Substitutions in a minibinder against the NrdR ATP-cone domain

The binder covered a mainly helical surface on the ATP-cone domain of the transcriptional repressor NrdR from Prochlorococcus marinus. Nothing was measured experimentally; all structures and binding effects were computed predictions.

Target sequence: ISVLKKDGSRELFNKDKLVTGISRACEKTTFSREAIIDFVDSIESQIIQDSNKDIKSSQIGELILKGLRKENEVAYIRYASVYRKFNGVKD

Starting binder, 75 residues: SEAEMREYRRLMAEAKRLIQELADRARTQSDHDAVEIFGNQYEIIEEFEGEGLSPARLVTYARALVDDIKDRLAQ

Folding the sequences together gives this model.
Amino acid sequence: ISVLKKDGSRELFNKDKLVTGISRACEKTTFSREAIIDFVDSIESQIIQDSNKDIKSSQIGELILKGLRKENEVAYIRYASVYRKFNGVKD
Amino acid sequence: SEAEMREYRRLMAEAKRLIQELADRARTQSDHDAVEIFGNQYEIIEEFEGEGLSPARLVTYARALVDDIKDRLAQ
Repeated sequence: ISVLKKDGSRELFNKDKLVTGISRACEKTTFSREAIIDFVDSIESQIIQDSNKDIKSSQIGELILKGLRKENEVAYIRYASVYRKFNGVKD
Repeated sequence: SEAEMREYRRLMAEAKRLIQELADRARTQSDHDAVEIFGNQYEIIEEFEGEGLSPARLVTYARALVDDIKDRLAQ
């Protein structure tokens, strides 16, 4: 699965990058390393179900935010605040 | 509870003051980025209030924000 980035470039979907980024948002919250990995696995499954070839990095970000909103609102706030700054649009 | 809403308001007012203090001391792009990110967190918590989240949850989120800004100011 290829990720189409904001600058038009492509890279292969990298689950480990998501684990790293989400781990930072989950610091000092109730999520264990195991819960973080399970969460990322769920995101990967949704990506595969919705698209088999290409997905935009923004779509991945939105899936993460939706999931965090349900499961870890402190992590959601932290992730969303960074996402809004570096992806340029507040939703 | 009414006591929880008072604490939430106090924490949000404190967060706003701390964000301004960080902004007043900001020198690097990293400092300016942090100010913007904390500002976004403040706004997201206000959105949760508008959506009707319980006062206890709002206090938890506001306290986490205040603590994080204090940690940044101490660096």

Binder helices 2 and 3 lay across target residues V74, Y76, I77, A80, S81 and V82, and reached the charged K28, R69, E73, R78, R84 and K85. Below, substituted residues are the binder's and their contact partners are the target's. Each variant was built on and compared with the current lead, initially the starting binder.

1. E43D shortened a helix 2 glutamate that only grazed target K90. Predicted binding was essentially unchanged, and the lead was kept. D43 brushed R84 instead, suggesting a peripheral position.

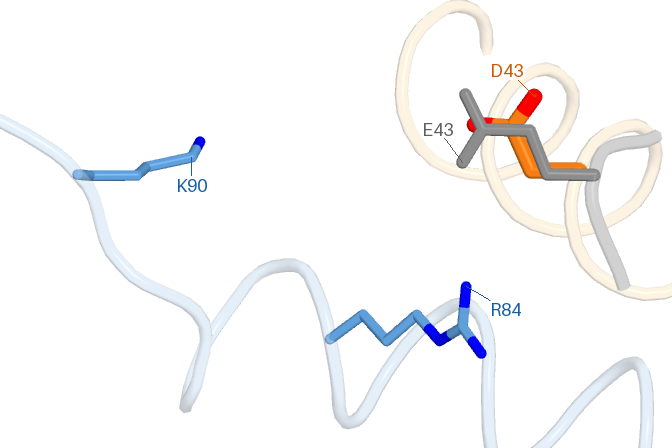
E43D near target R84 and K90, with the old side chain gray, the new one orange and target residues blue. Here and below, any dashes link polar atoms that lie close in one sampled model; a bond that most other predictions lack is treated as absent in the text.

2. D33E + I45W + F48M altered helix 2, where D33 formed a salt bridge with K85, I45 skimmed I77, and F48 rested on R69, Y76 and I77. The predicted loss was large, and no reliable complex emerged. Tryptophan may have been too bulky, but the substitutions were not separated.

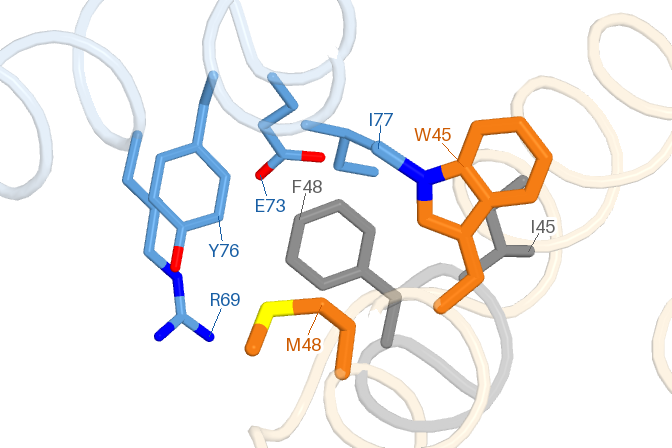
F48M and I45W with target R69, E73, Y76 and I77.

3. N40D replaced a helix 2 amide that hydrogen-bonded to the backbone of S81. The calculation strongly disfavored it and could not place the binder with confidence. Aspartate cannot donate a hydrogen bond to a backbone carbonyl, a plausible cause.

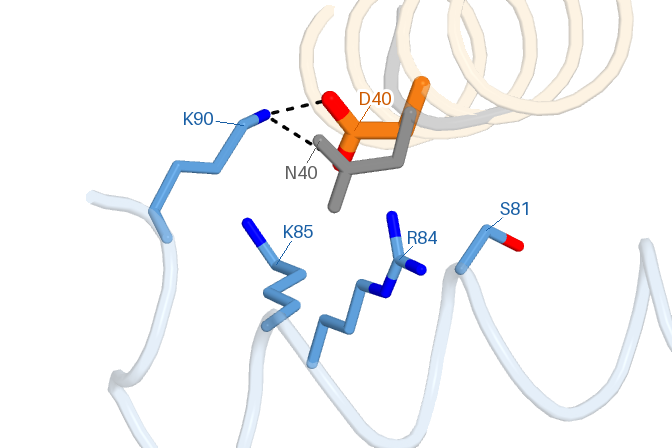
N40D with target S81, R84, K85 and K90.

4. D33Y + R57S replaced the salt-bridge partners of K85 and, on helix 3, of E73. Predicted binding was weaker. Y33 still lay against K85 and binder I37 reached S81, but S57 had no stable partner. Losing both charge pairs together may have been responsible.

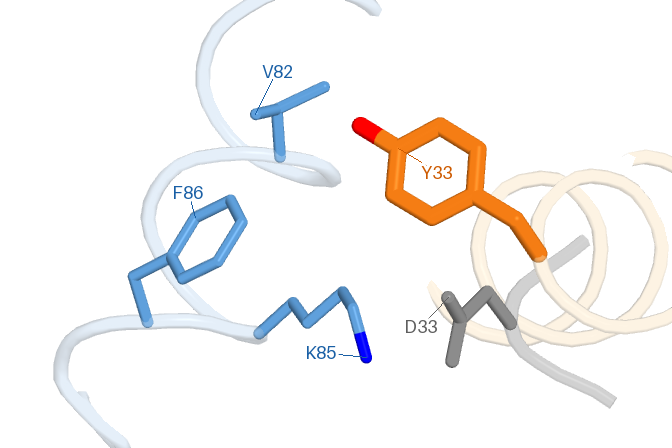
D33Y with target V82, K85 and F86.

5. Q41L changed a central helix 2 residue that lay against I77 and hydrogen-bonded to S81. The variant was much less likely to bind, by the model, and its placement was uncertain. Leucine lacks the hydrogen bond, and its branched shape may have fitted poorly.

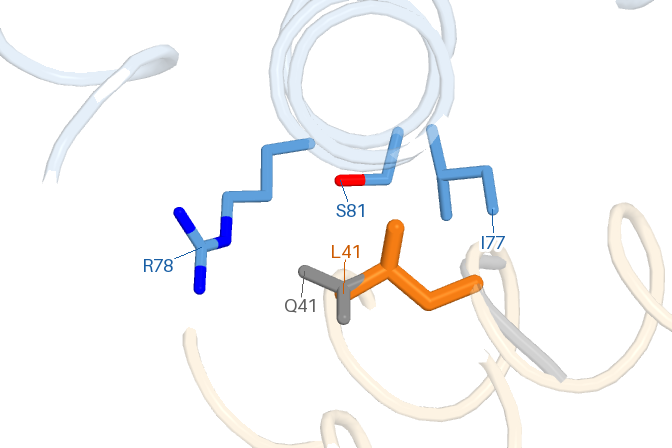
Q41L, overlaid on the earlier design's pose, with target I77, R78 and S81.

6. E47D + D71Q altered the salt bridges from helix 2 to R84 and from helix 3 to K28. A large predicted loss followed, with no dependable binding geometry. Shortening one acid and neutralizing the other could have broken both pairs.

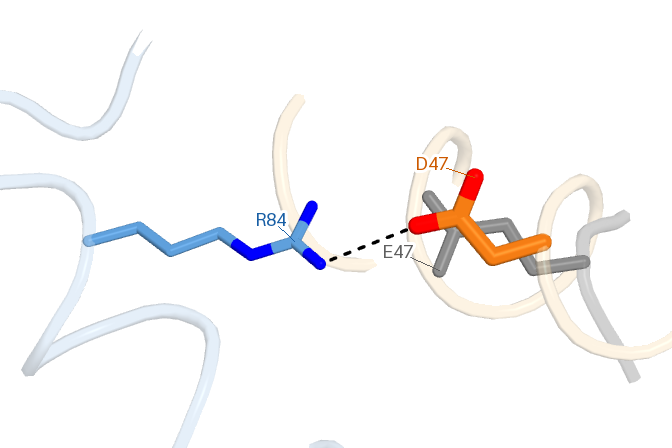
E47D with target R84.

7. E36K + N40K + E47D changed the helix 2 partners of K85, S81 and R84, respectively. The combination was computed to be unfavorable. K36 and D47 held no lasting contacts, K40 lay against S81 and R84 without the backbone hydrogen bond, and binder I44 lost R84. The added lysines probably suited this positive patch poorly.

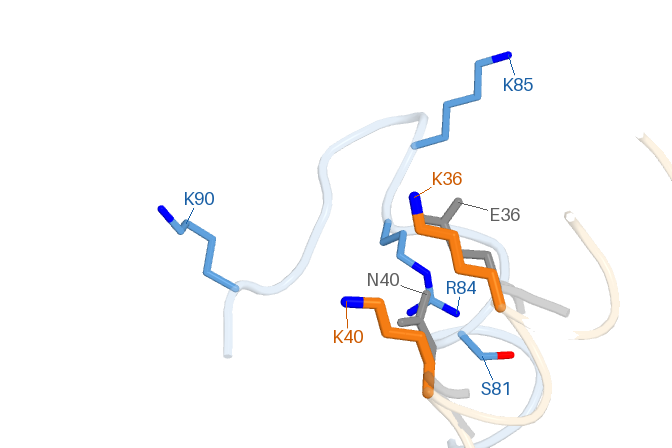
N40K and E36K with target S81, R84, K85 and K90.

8. E36R + E43Y + D68L removed the acid paired with K85, the peripheral E43, and a helix 3 acid bridging K28 and R78. Predicted binding was far weaker, and the complex was poorly defined. Reduced charge complementarity was a likely reason.

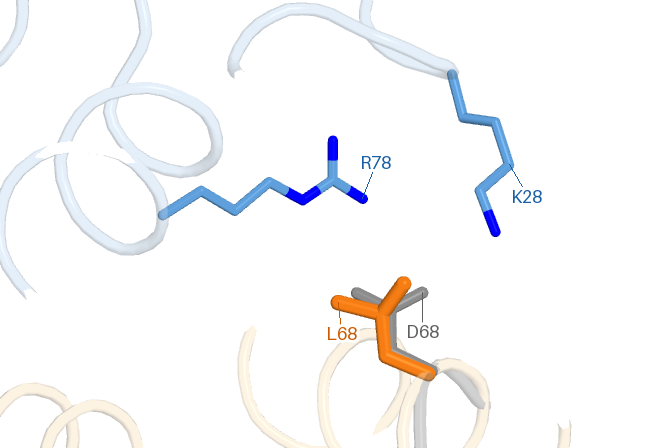
D68L, overlaid on the earlier design's pose, with target K28 and R78.

9. R57K exchanged the basic residue paired with E73. The calculation showed no clear preference, so the lead stayed. Lysine preserved the charge and the salt bridge.

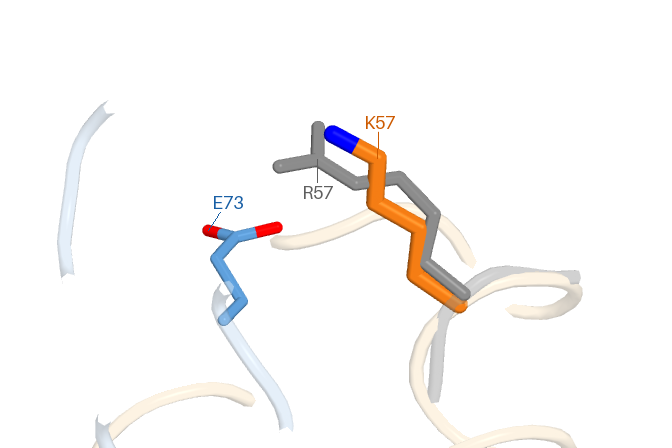
R57K with target E73.

10. R57N put a neutral amide in place of the same E73 partner. Predicted binding again held level, and the lead was retained. N57 made no persistent contact, so the bridge appeared dispensable. This hinted that the loss in variant 4 involved D33Y, although serine was never tested alone.

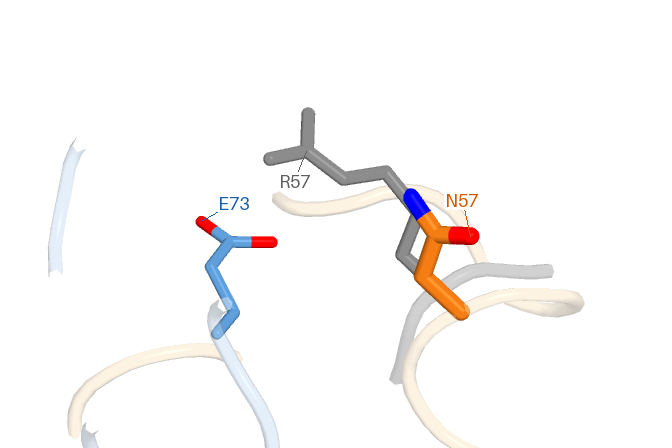
R57N with target E73.

11. I44M replaced a helix 2 residue nestled among Y76, I77, A80, S81 and R84. It was computed to be highly unfavorable, leaving no trustworthy arrangement of the chains. This site probably preferred compact, beta-branched isoleucine to a long, flexible side chain.

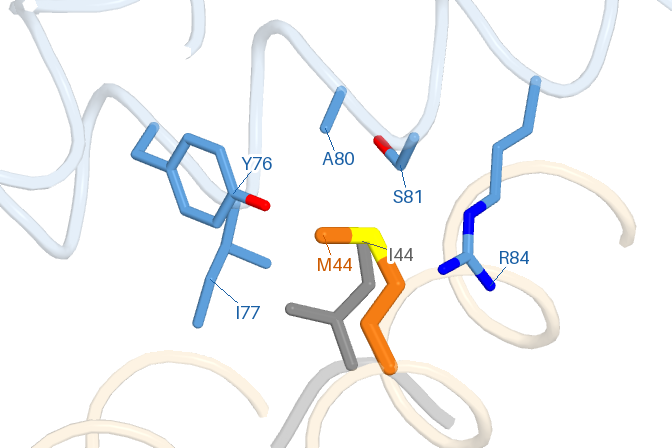
I44M with target Y76, I77, A80, S81 and R84.

12. Y61L replaced a helix 3 tyrosine that hydrogen-bonded to E73 and covered E73, V74 and I77. It gave a predicted gain and became the current lead. L61 touched the same residues without the hydrogen bond, while binder I45 settled onto I77 and binder A64 onto V74. The smaller side chain seemingly let the helices sit closer to this nonpolar patch.

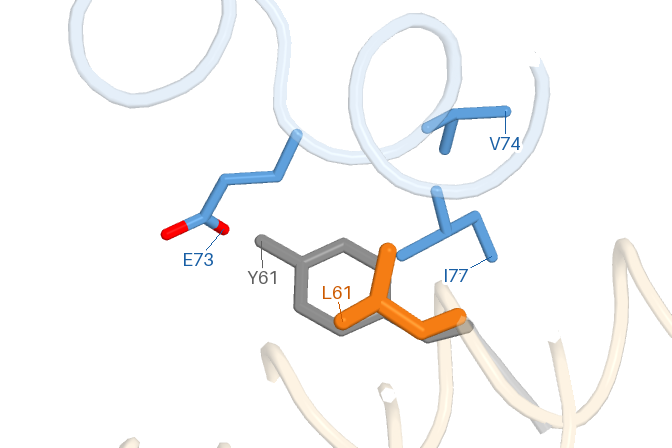
Y61L with target E73, V74 and I77.

13. Q41M + F48L changed the glutamine contacting I77 and S81 and the phenylalanine on R69, Y76 and I77. The calculation favored the pair, which was carried forward. M41 lost the hydrogen bond but spanned I77, R78 and S81, L48 only grazed the old partners, and binder I37 reached S81. Unbranched methionine may have fitted where leucine had not, though neither substitution could be credited alone.

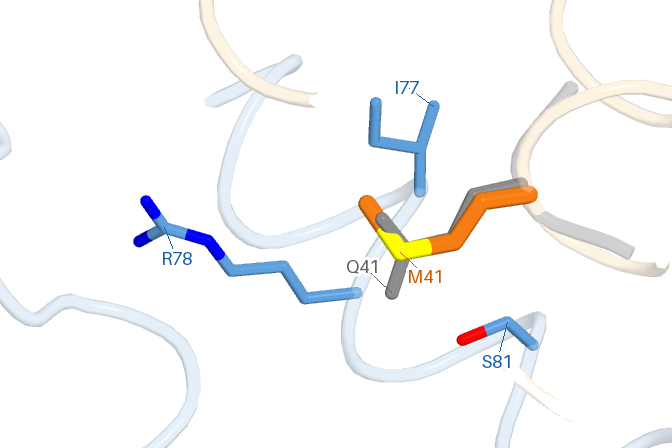
Q41M with target I77, R78 and S81.

14. E36K + E51F + A64V replaced the helix 2 acids paired with K85 and R69, and the alanine on V74. Predicted binding fell sharply. K36 and F51 found no stable partners, although V64 stayed on V74. Binder D33 and I37 lost packing against K85, and I37 also left S81. Repulsion between K36 and K85 may have contributed.

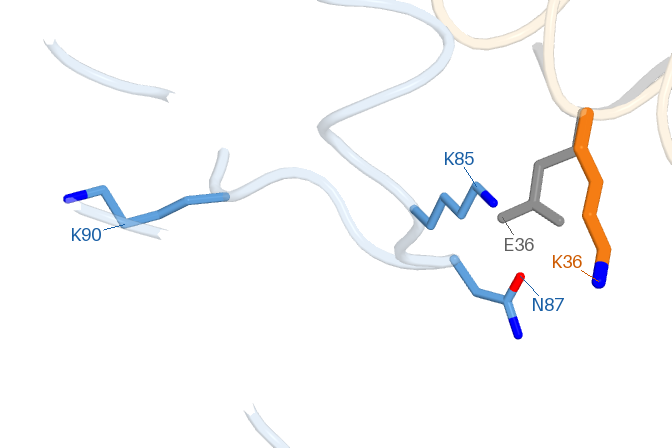
E36K with target K85, N87 and K90.

15. E4L + Q29P + I45V changed residues in helices 1 and 2 that had no regular target contact, and shortened the isoleucine on I77. This variant was more likely to bind, by the model, and became the current lead. V45 remained on I77, and L4 and P29 stayed off the target, so the contacts did not explain the gain.

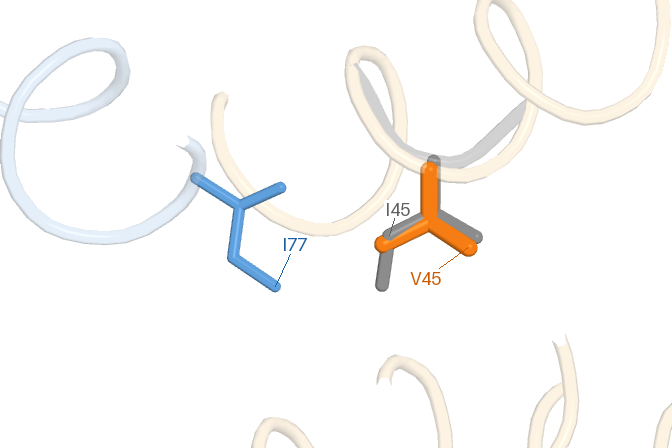
I45V with target I77.

16. A64S + D68S changed the helix 3 residues lying on V74 and salt-bridged to R78. The result was a predicted loss. S64 still touched V74, S68 hydrogen-bonded to R78, and binder I37 lost S81. A hydroxyl may have been a poor neighbor for valine, or a poor replacement for the charge.

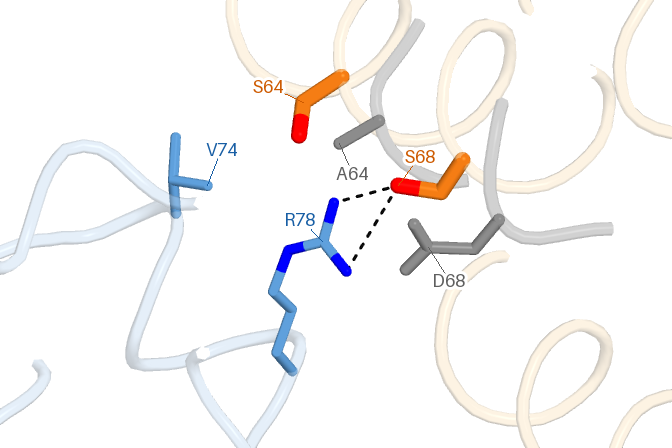
A64S and D68S with target V74 and R78.

17. I44L + L61Y changed the isoleucine then contacting I77, A80, S81 and R84, and reverted the leucine on E73, V74 and I77. The calculation strongly disfavored this pair. L44 lost I77, Y61 regained its E73 hydrogen bond but lost V74, and binder L48 left R69 and Y76. Poorer nonpolar packing probably outweighed the restored bond.

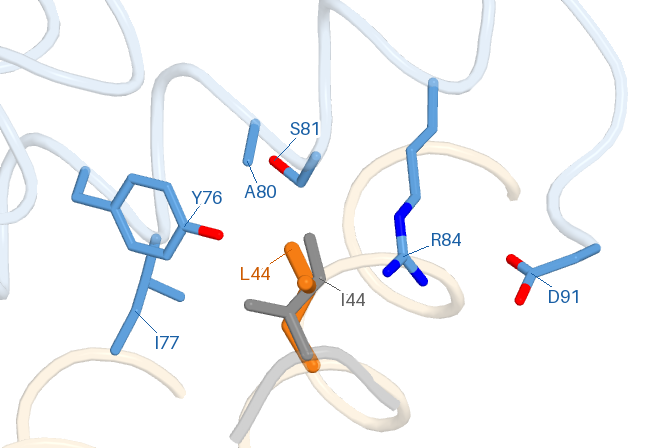
I44L with target Y76, I77, A80, S81, R84 and D91.

18. R57Y placed an aromatic ring at the position paired with E73. Predicted binding was weaker, and Y57 scarcely reached E73. Because asparagine had been tolerated without the bridge in an earlier lead, the ring's bulk was a likelier cause than the missing charge.

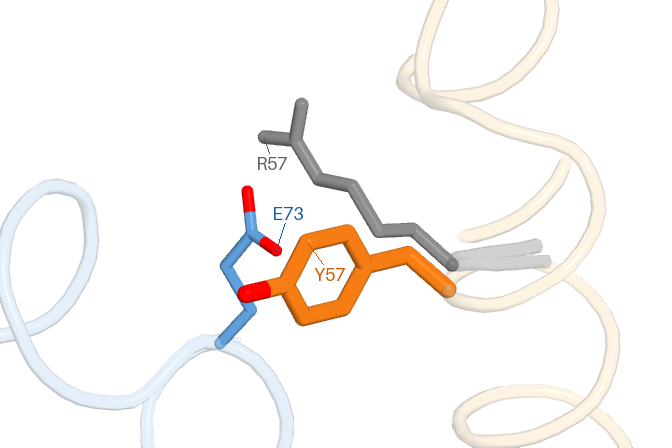
R57Y with target E73.

19. E36L + L61F replaced an acid paired with K85 and the leucine on E73, V74 and I77. The pair was computed to be very unfavorable. Both new residues kept those neighbors, but the salt bridge disappeared, binder A64 lost V74, and binder L48 shifted from R69 and Y76 to I77. The ring may have held the helices away, adding to the cost of the lost charge.

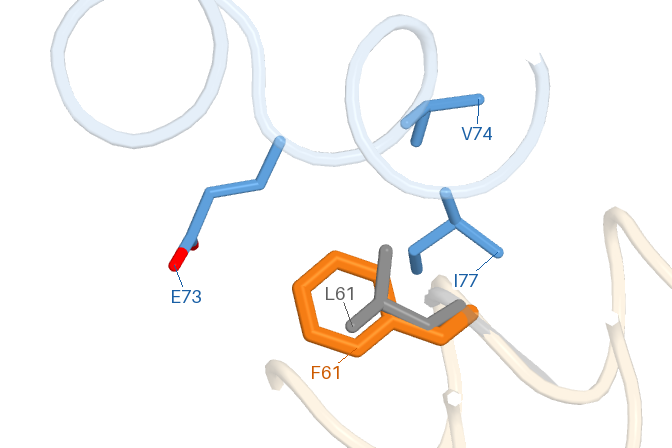
L61F with target E73, V74 and I77.

Variant 15 was the best design overall, carrying E4L + Q29P + Q41M + I45V + F48L + Y61L. Its predicted binding was far stronger than that of the starting binder, and its interface was modelled with confidence.

Final binder: SEALMREYRRLMAEAKRLIQELADRARTPSDHDAVEIFGNMYEIVEELEGEGLSPARLVTLARALVDDIKDRLAQ

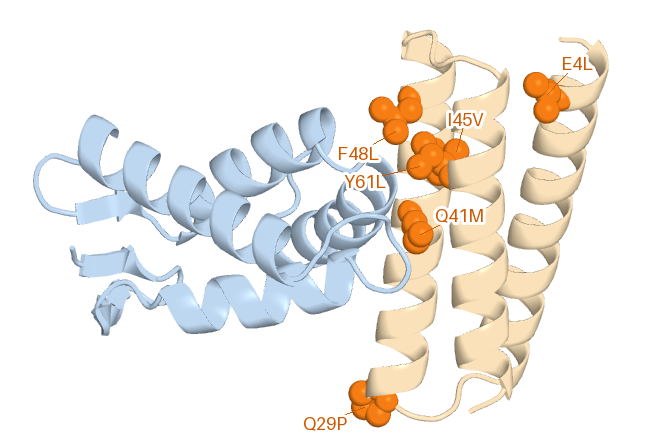
The final complex, with the target pale blue, the binder pale orange and side chains differing from the start shown as orange spheres.

The predictions favored an aliphatic center over target V74, I77, A80 and S81. In the binder, this meant isoleucine at 44 and leucine at 61, supported by I37, M41, V45, L48 and a small A64. Binder N40 supplied a hydrogen bond to the target S81 backbone. Around this center, the calculations favored binder acids facing the target's basic residues: D33 and E36 with K85, E47 with R84, E51 with R69, D68 with R78 and D71 with K28. Evidence for these pairs came from combined substitutions, so their individual value remained uncertain. Binder position 43 tolerated aspartate, and position 57 tolerated lysine or asparagine.

The clearest substitutions to avoid, by the model, were N40D, Q41L, I44M and R57Y. The predictions also weighed against aromatic rings at binder position 61 and, less directly, against positive charge facing target R84 and K85.